# Substitutions in a nanobody against lactoylglutathione lyase

The target was a bacterial lactoylglutathione lyase, or possibly one domain of it. The site lay on a surface of strands and loops that mixed hydrophobic and acidic side chains.

Target sequence: MAQYMHLGVPVKTPQPNEVYSPEMKLFLTDPKDHPYQYECLRFEPDSQMPEDLKNYPHVAYKVEDLEGELAKCEKIVLPATPVDEKTKIAFAWRDGVLFELMECKE

Starting nanobody: QVQLQESGGGLVQPGGSLRLSCAASGFTFSKYSMGWVRQAPGEGREWVSAISSIDGSTYYADSVKGRFTIARDNVKNTLYLLMDSLKSDDTAVYYCAREKRSGFLAGRGKQYWGQGTQVTVSS

Co-folded model of the target and the binder:
Amino acid sequence: MAQYMHLGVPVKTPQPNEVYSPEMKLFLTDPKDHPYQYECLRFEPDSQMPEDLKNYPHVAYKVEDLEGELAKCEKIVLPATPVDEKTKIAFAWRDGVLFELMECKE
Amino acid sequence: QVQLQESGGGLVQPGGSLRLSCAASGFTFSKYSMGWVRQAPGEGREWVSAISSIDGSTYYADSVKGRFTIARDNVKNTLYLLMDSLKSDDTAVYYCAREKRSGFLAGRGKQYWGQGTQVTVSS
Repeated sequence: MAQYMHLGVPVKTPQPNEVYSPEMKLFLTDPKDHPYQYECLRFEPDSQMPEDLKNYPHVAYKVEDLEGELAKCEKIVLPATPVDEKTKIAFAWRDGVLFELMECKE
Repeated sequence: QVQLQESGGGLVQPGGSLRLSCAASGFTFSKYSMGWVRQAPGEGREWVSAISSIDGSTYYADSVKGRFTIARDNVKNTLYLLMDSLKSDDTAVYYCAREKRSGFLAGRGKQYWGQGTQVTVSS
């Protein structure tokens, strides 16, 4: 069963409690600190992140089988990418919605 | 267990200097971008500086640019913040942070903070 994680929202203005990520060249907030649990993302102009991430909100889900879920998607925006020792993520369109899909190994 | 331990804070006069240190353990230090945030009394958390694990590039908030220098020592697993030309507005608790490795992926990996070290700039 997929587990809802957060709603990511691209923004153009500085946000309270944002923190800079040099690897992605963006400022982001922790969903726990937002009254609606948004992850706000403010991209720098030279960020190399995919344009769909810069332009559209996304919903994030933790899933058990990332490749199986990606096989159901219509367009891959970011292929499965390790993000820490136990976690892979991908971004893909399905049913007109931009999904962030996360697989976390134990 | 990931641990971050700040030190080097204190009371300093305006225009003074301090060097903050952050000892890191429980993870492969060299593989993570690191940063500093601060929190003044009654204020929200403010990002101060970051240093990339990929190429060592350094980044600073506009409020501290030109006055603060972030550095890291991957042999000693230690992060530093050299603070020059301190102003009263710099008074805060300073926290060392291991950045979420996938910060664009907030909520995906754990974000870790130290306990903080107090910096007070007062005449």

Residues are numbered sequentially along each chain, not by an antibody scheme. The nanobody's framework and first two binding loops, CDR1 and CDR2, met the target mainly between Asn17 and Glu23, while CDR3 reached target Met24, Glu39 and Val83. All structures and outcomes here were computed from models of the interface, not measured. Each candidate was made from the best design so far, called the parent sequence.

1. Tyr59Glu+Arg108Trp replaced a CDR2 ring lying against target Tyr20 and Pro22 and a CDR3 arginine salt-bridged to target Glu39 and Glu100. As a result, predicted affinity decreased. The candidate could not be placed reliably, so lost packing and charge pairing were only possible causes.

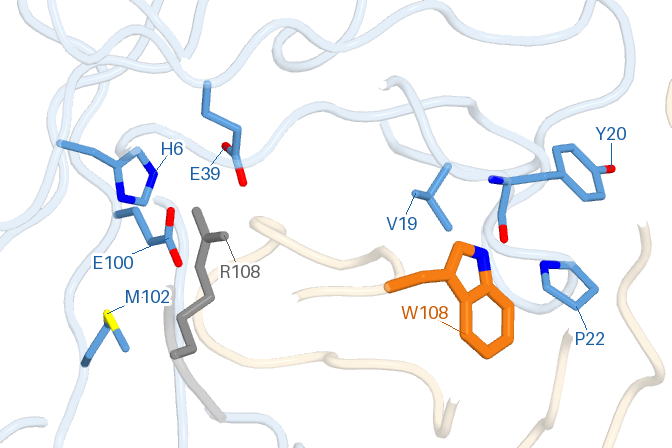
Arg108Trp overlaid on the parent pose, with the old side chain gray, the new one orange and target residues, including Glu39 and Glu100, blue. Each close-up shows one of several predicted models, with close polar atoms joined by dashes; the text goes by what most predictions agree on, which may be fewer bonds.

2. Ala50Leu+Gly103Ile+Leu105Lys+Gly109Lys altered CDR2 and CDR3. Ala50 had rested on target Pro22 and Leu105 on target Val83 and Ile89, while the glycines grazed target Met24 and Asp84. Introducing the set decreased predicted affinity. No dependable pose emerged to show whether added bulk or charge was responsible.

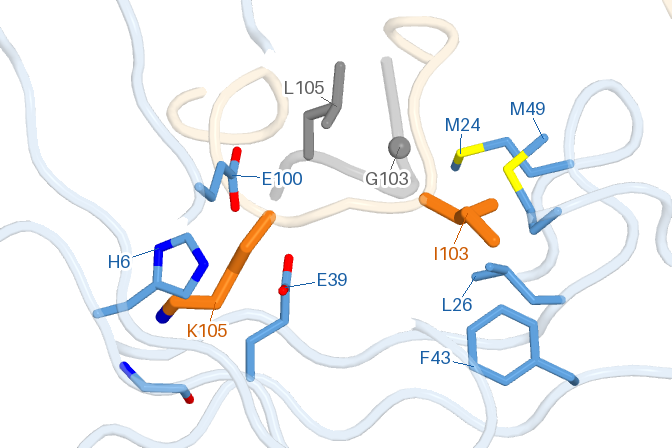
Leu105Lys and Gly103Ile overlaid on the parent pose, with target Met24, Glu39 and Glu100.

3. Glu99Tyr+Ala106Ser+Arg108Thr+Gln111Phe changed CDR3. Glu99 had touched target Pro22, Ala106 target His6 and Glu39, and Arg108 target Glu39 and Glu100; Gln111 had no steady partner. The prediction was a probable improvement, and this became the parent sequence. In a shifted pose, Tyr99 lay along target Val19 to Pro22 and hydrogen-bonded to the Tyr20 backbone. Ser106 bonded to target Glu100, Thr108 met target Lys32, and Phe111 covered target Val19. Aromatic packing along the strand may have helped, though no substitution was isolated.

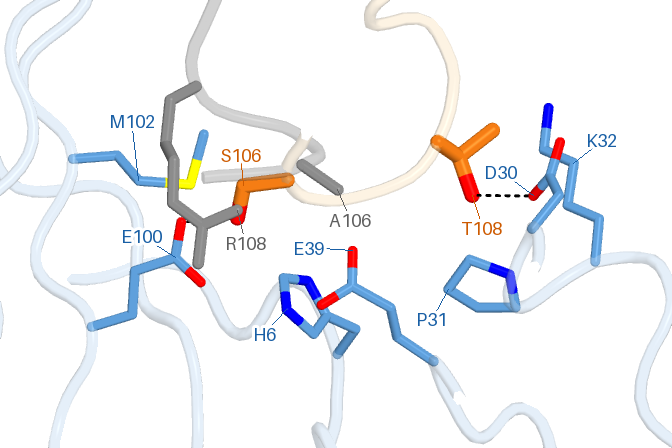
Arg108Thr and Ala106Ser with target Lys32, Glu39 and Glu100, the old binder overlaid on the new pose.

4. Ser106Ala removed the CDR3 hydroxyl from a residue hydrogen-bonded to target Glu100. I'd call it neutral for predicted binding, and the parent sequence kept serine. Alanine only brushed target Met24 and Glu100, suggesting that the bond contributed little here.

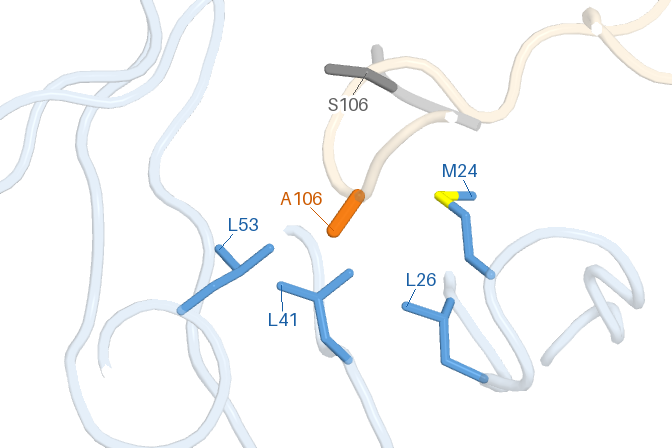
Ser106Ala with target Met24, Leu26 and Leu41, the old binder overlaid on the new pose.

5. Tyr32His exchanged a CDR1 residue hydrogen-bonded to target Glu85. In the model, this kept affinity about the same, and it was not retained. The shorter histidine scarcely reached Glu85, while binder Ser102 gained contact with target Val83. The bond may have been worth little, as is common where water competes.

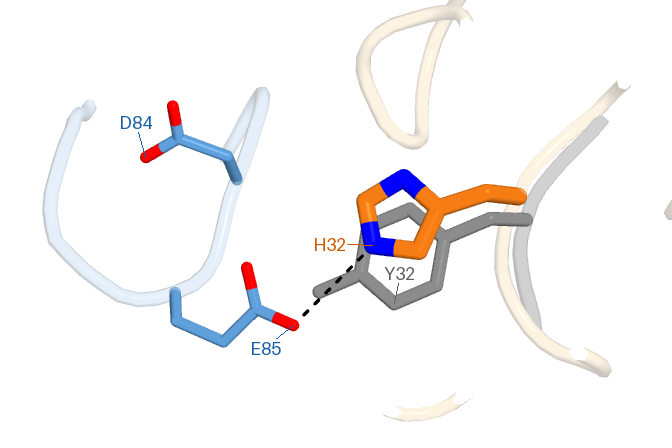
Tyr32His with target Asp84 and Glu85.

6. Tyr59His+Phe104Asp replaced the CDR2 ring on target Tyr20 and Pro22 and a CDR3 ring among target Met24, Met49, Leu78, Thr81, Val83 and Ile89. As a result, predicted affinity increased, and both were carried forward. His59 kept the Tyr20 contact, while Asp104 touched Val83 but sat near the like-charged target Glu100. Those contacts did not explain the gain. It may have arisen elsewhere, as binder Leu105 met target Phe91 and binder Tyr112 bonded to target Asp84.

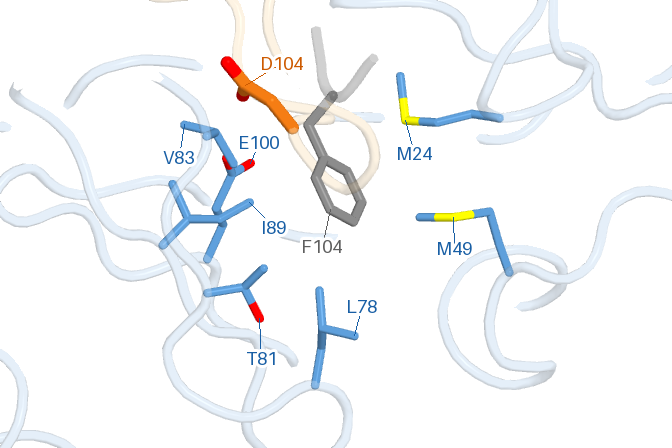
Phe104Asp with target Met24, Val83, Ile89 and Glu100.

7. Ser53Lys+Leu105His changed a CDR2 serine bonded to target Glu23 and a CDR3 leucine against target Met24, Leu41, Leu53 and Phe91. Introducing the pair left predicted affinity essentially unchanged, so the parent sequence stood. Lys53 formed a salt bridge with Glu23, and His105 had no steady partner. The pose shifted, and new framework contacts perhaps offset lost links to target Asp84 and Glu85.

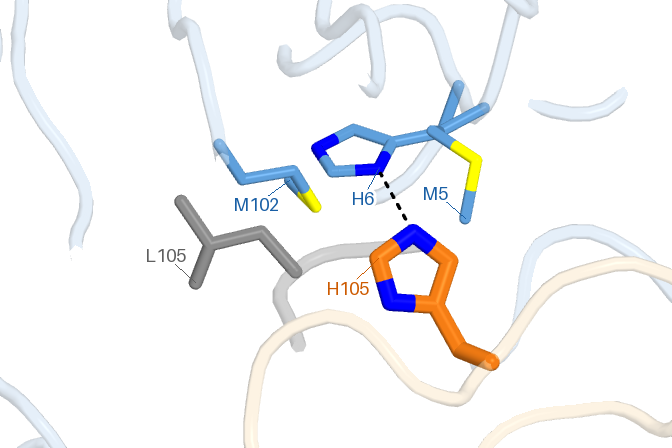
Leu105His with target Met5, His6 and Met102, the old binder overlaid on the new pose.

8. Ser52Met enlarged a CDR2 residue resting on target Pro22. The prediction was a probable impairment, and a large one. Methionine still touched Pro22, but binder Ser33, Ser53 and Ile54 all lost interactions with target Glu23. The longer side chain probably pushed this cluster away from the glutamate.

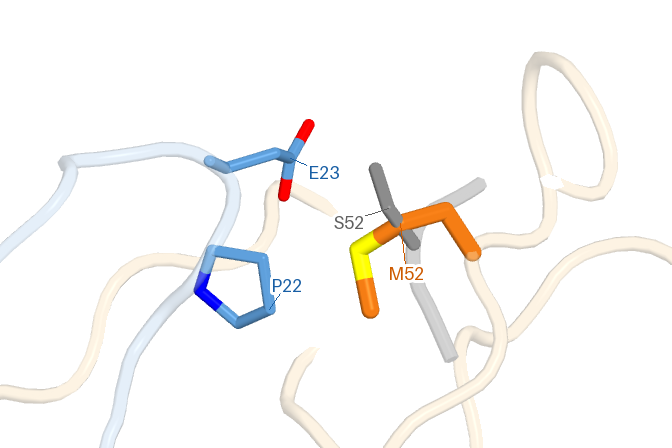
Ser52Met with target Pro22 and Glu23.

9. Ser52Asp+Tyr99Ser changed the same serine on target Pro22 and the CDR3 tyrosine lying along target Tyr20 to Pro22. I'd call the pair a heavy loser for predicted binding. There was no trustworthy pose, but an acid near target Glu23 and the missing ring were both plausible liabilities.

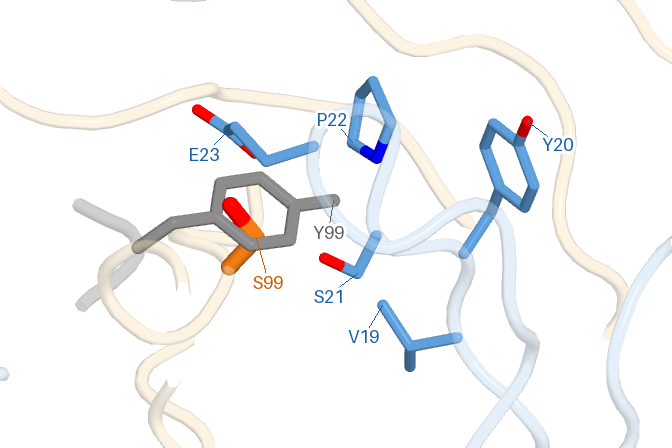
Tyr99Ser with target Val19 through Glu23.

10. Ile54Phe+His59Leu+Leu105Tyr+Phe111Arg replaced residues touching, respectively, target Glu23, Tyr20, the hydrophobic patch around Met24, and Val19. Together they lowered predicted affinity sharply. The model settled on no reliable arrangement, so the loss could not be traced to any one substitution.

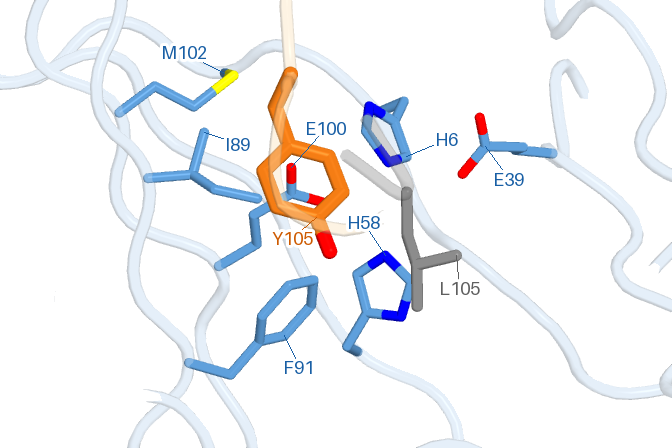
Leu105Tyr overlaid on the parent pose, with target Ile89, Phe91 and Glu100.

11. Tyr99Pro removed the ring that followed target Tyr20 to Pro22 and bonded to the backbone there. Predicted affinity held, and the parent sequence stayed. Proline made no steady contact, but the pose shifted, bringing framework Val37, Arg45 and Trp47 onto target Val19, Asn17 and Phe27. These contacts may have compensated for the tyrosine.

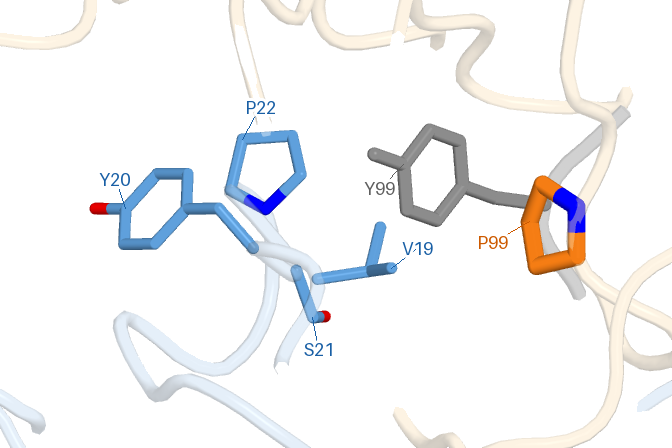
Tyr99Pro with target Val19 through Pro22.

12. Lys100Pro+Asp104Arg replaced a CDR3 lysine salt-bridged to target Asp84 and the aspartate beside target Val83 and Glu100. Introducing them left modelled affinity about level, and neither was kept. Pro100 only grazed the target, while Arg104 lay against target Val83 and Ile89. Relief of charge repulsion and new contacts from binder Arg45 may have balanced the lost bridge.

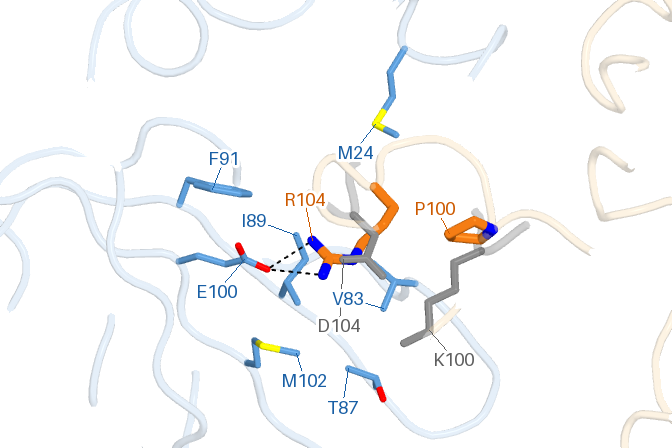
Asp104Arg and Lys100Pro with target Val83, Ile89 and Glu100.

13. Phe27Val+Ile54Val+Tyr99Asn+Ser106Thr spanned all three loops. The old residues had, respectively, grazed target Glu85, touched Glu23, followed Tyr20 to Pro22, and made a backbone hydrogen bond to Glu100. The computed verdict was a probable impairment. Val27 lacked a partner, Val54 kept its contact, Asn99 just reached target Ser21, and Thr106 moved to target His6 and Met102. Reduced strand packing and lost links to target Asp84 and Glu85 may have contributed.

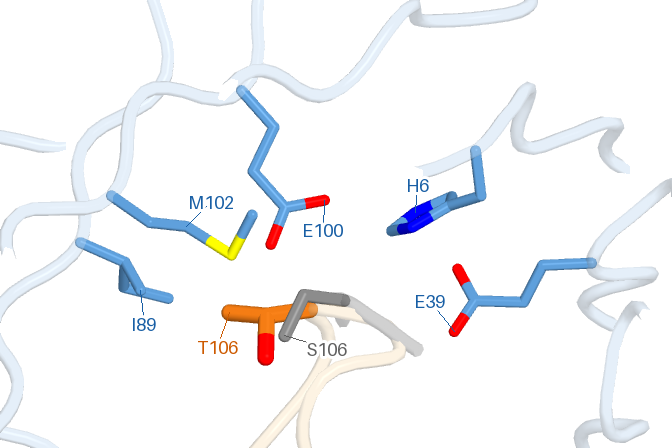
Ser106Thr with target His6, Glu100 and Met102.

14. Ala50Thr+Ile54Met altered CDR2 residues resting on target Pro22 and Glu23. I'd call this a loser for predicted binding. Both new residues kept those partners, but CDR3 lost its salt bridges to target Asp84 and Glu85 and its backbone bond to Glu23. The altered shapes may have changed how the binder sat.

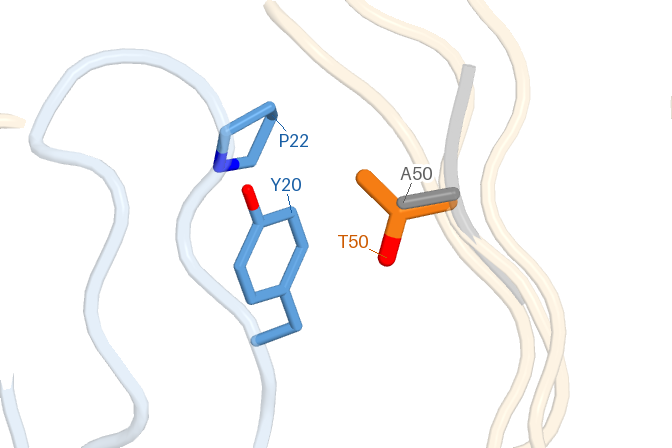
Ala50Thr with target Tyr20 and Pro22.

15. Arg98Thr+Ser102Val replaced a CDR3 arginine paired with target Glu85 and a serine whose backbone bonded to target Glu23. In the model, this lowered affinity. Thr98 had no steady partner, Val102 met target Met102, and the shifted pose took binder Tyr99 off target Tyr20. Either old residue may have helped position the loop.

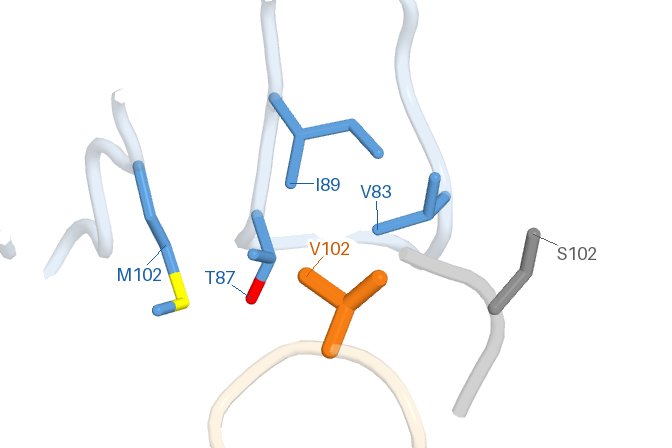
Ser102Val with target Val83, Ile89 and Met102, the old binder overlaid on the new pose.

16. Arg101Tyr+Ser106His changed CDR3 residues that made backbone hydrogen bonds to target Val83 and Glu100, respectively. As a result, computed affinity decreased. Tyr101 nestled among target Met24, Met49, Val83 and Ile89, while His106 skimmed target Met5 and Pro31. The added packing apparently did not repay the loss of polar links to target Glu23, Asp84 and Glu85.

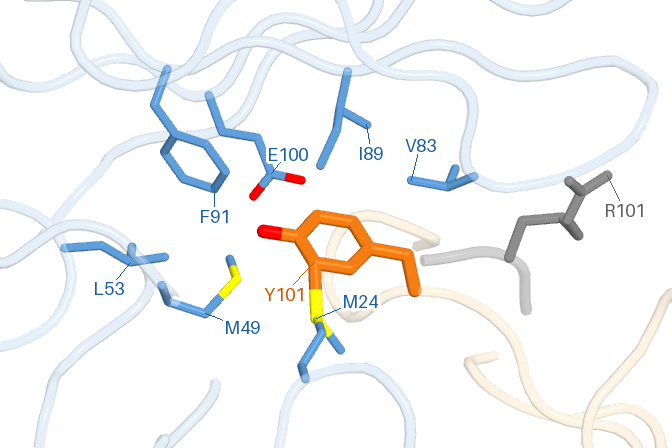
Arg101Tyr with target Met24, Met49, Val83 and Ile89, the old binder overlaid on the new pose.

17. His59Tyr+Ser106Ala restored starting residues at positions contacting target Tyr20 and Glu100. Introducing them decreased predicted affinity. Tyr59 regained target Pro22 as binder Ser52 lost it, and Ala106 only brushed target Glu39. The neutral Ser106Ala of candidate 4 pointed to position 59 as the cause, although that comparison used a different parent sequence.

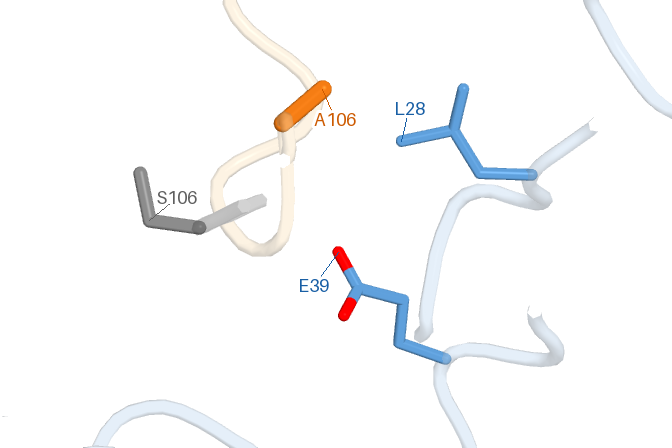
Ser106Ala with target Leu28 and Glu39, the old binder overlaid on the new pose.

18. Ser102Asn changed the CDR3 serine that touched target Glu23 and bonded to it through the backbone. The prediction was a probable improvement, and the substitution was kept. Asn102 preserved the backbone bond, and binder Arg101 gained a salt bridge to Glu23. Binder Asp104 no longer sat by target Val83 or Glu100, and binder Tyr32 lost its bond to target Glu85. The benefit was probably indirect, through better placement of the loop's charges.

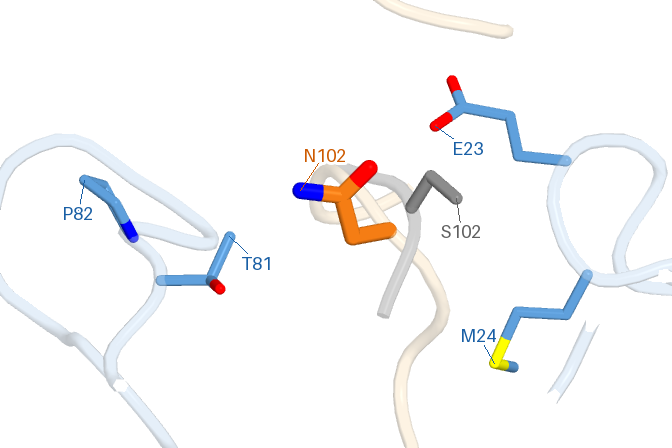
Ser102Asn with target Glu23, Met24, Thr81 and Pro82.

Candidate 18 was the best design overall, carrying Tyr59His+Glu99Tyr+Ser102Asn+Phe104Asp+Ala106Ser+Arg108Thr+Gln111Phe. Its predicted binding was far better than that of the start, with moderate confidence in the modelled interface.

Final nanobody: QVQLQESGGGLVQPGGSLRLSCAASGFTFSKYSMGWVRQAPGEGREWVSAISSIDGSTHYADSVKGRFTIARDNVKNTLYLLMDSLKSDDTAVYYCARYKRNGDLSGTGKFYWGQGTQVTVSS

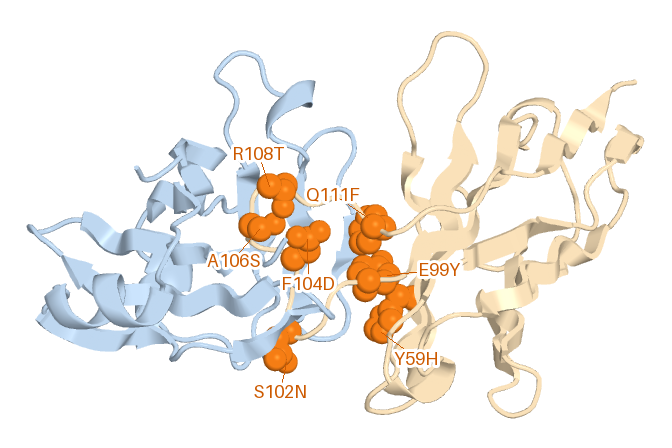
The final complex, with the target pale blue, the binder pale orange and side chains that differ from the start as orange spheres.

The predictions favored a binder organized around target Pro22 and Glu23. Small residues at binder positions 50 and 52 fitted against the proline. The glutamate took hydrogen bonds from binder Ser33, Ser53 and the Asn102 backbone, packing from Ile54, and a salt bridge from Arg101. Aromatic side chains, binder Trp47, His59 and Tyr99, covered the adjoining strand around target Val19 and Tyr20, although proline at 99 was tolerated in another pose. Basic CDR3 residues suited the other edge, where Arg98 paired with target Glu85 while Lys100 and Arg101 lay against target Val83.

The clearest thing to avoid was bulk at binder position 52. The predictions also disfavored combinations that enlarged binder Ala50, put a small polar residue at 99, or removed Arg98 or Arg101. Extra hydrophobic contact around target Met24 and Ile89 brought no dependable gain, and the predictions instead favored keeping the polar network around target Glu23 intact.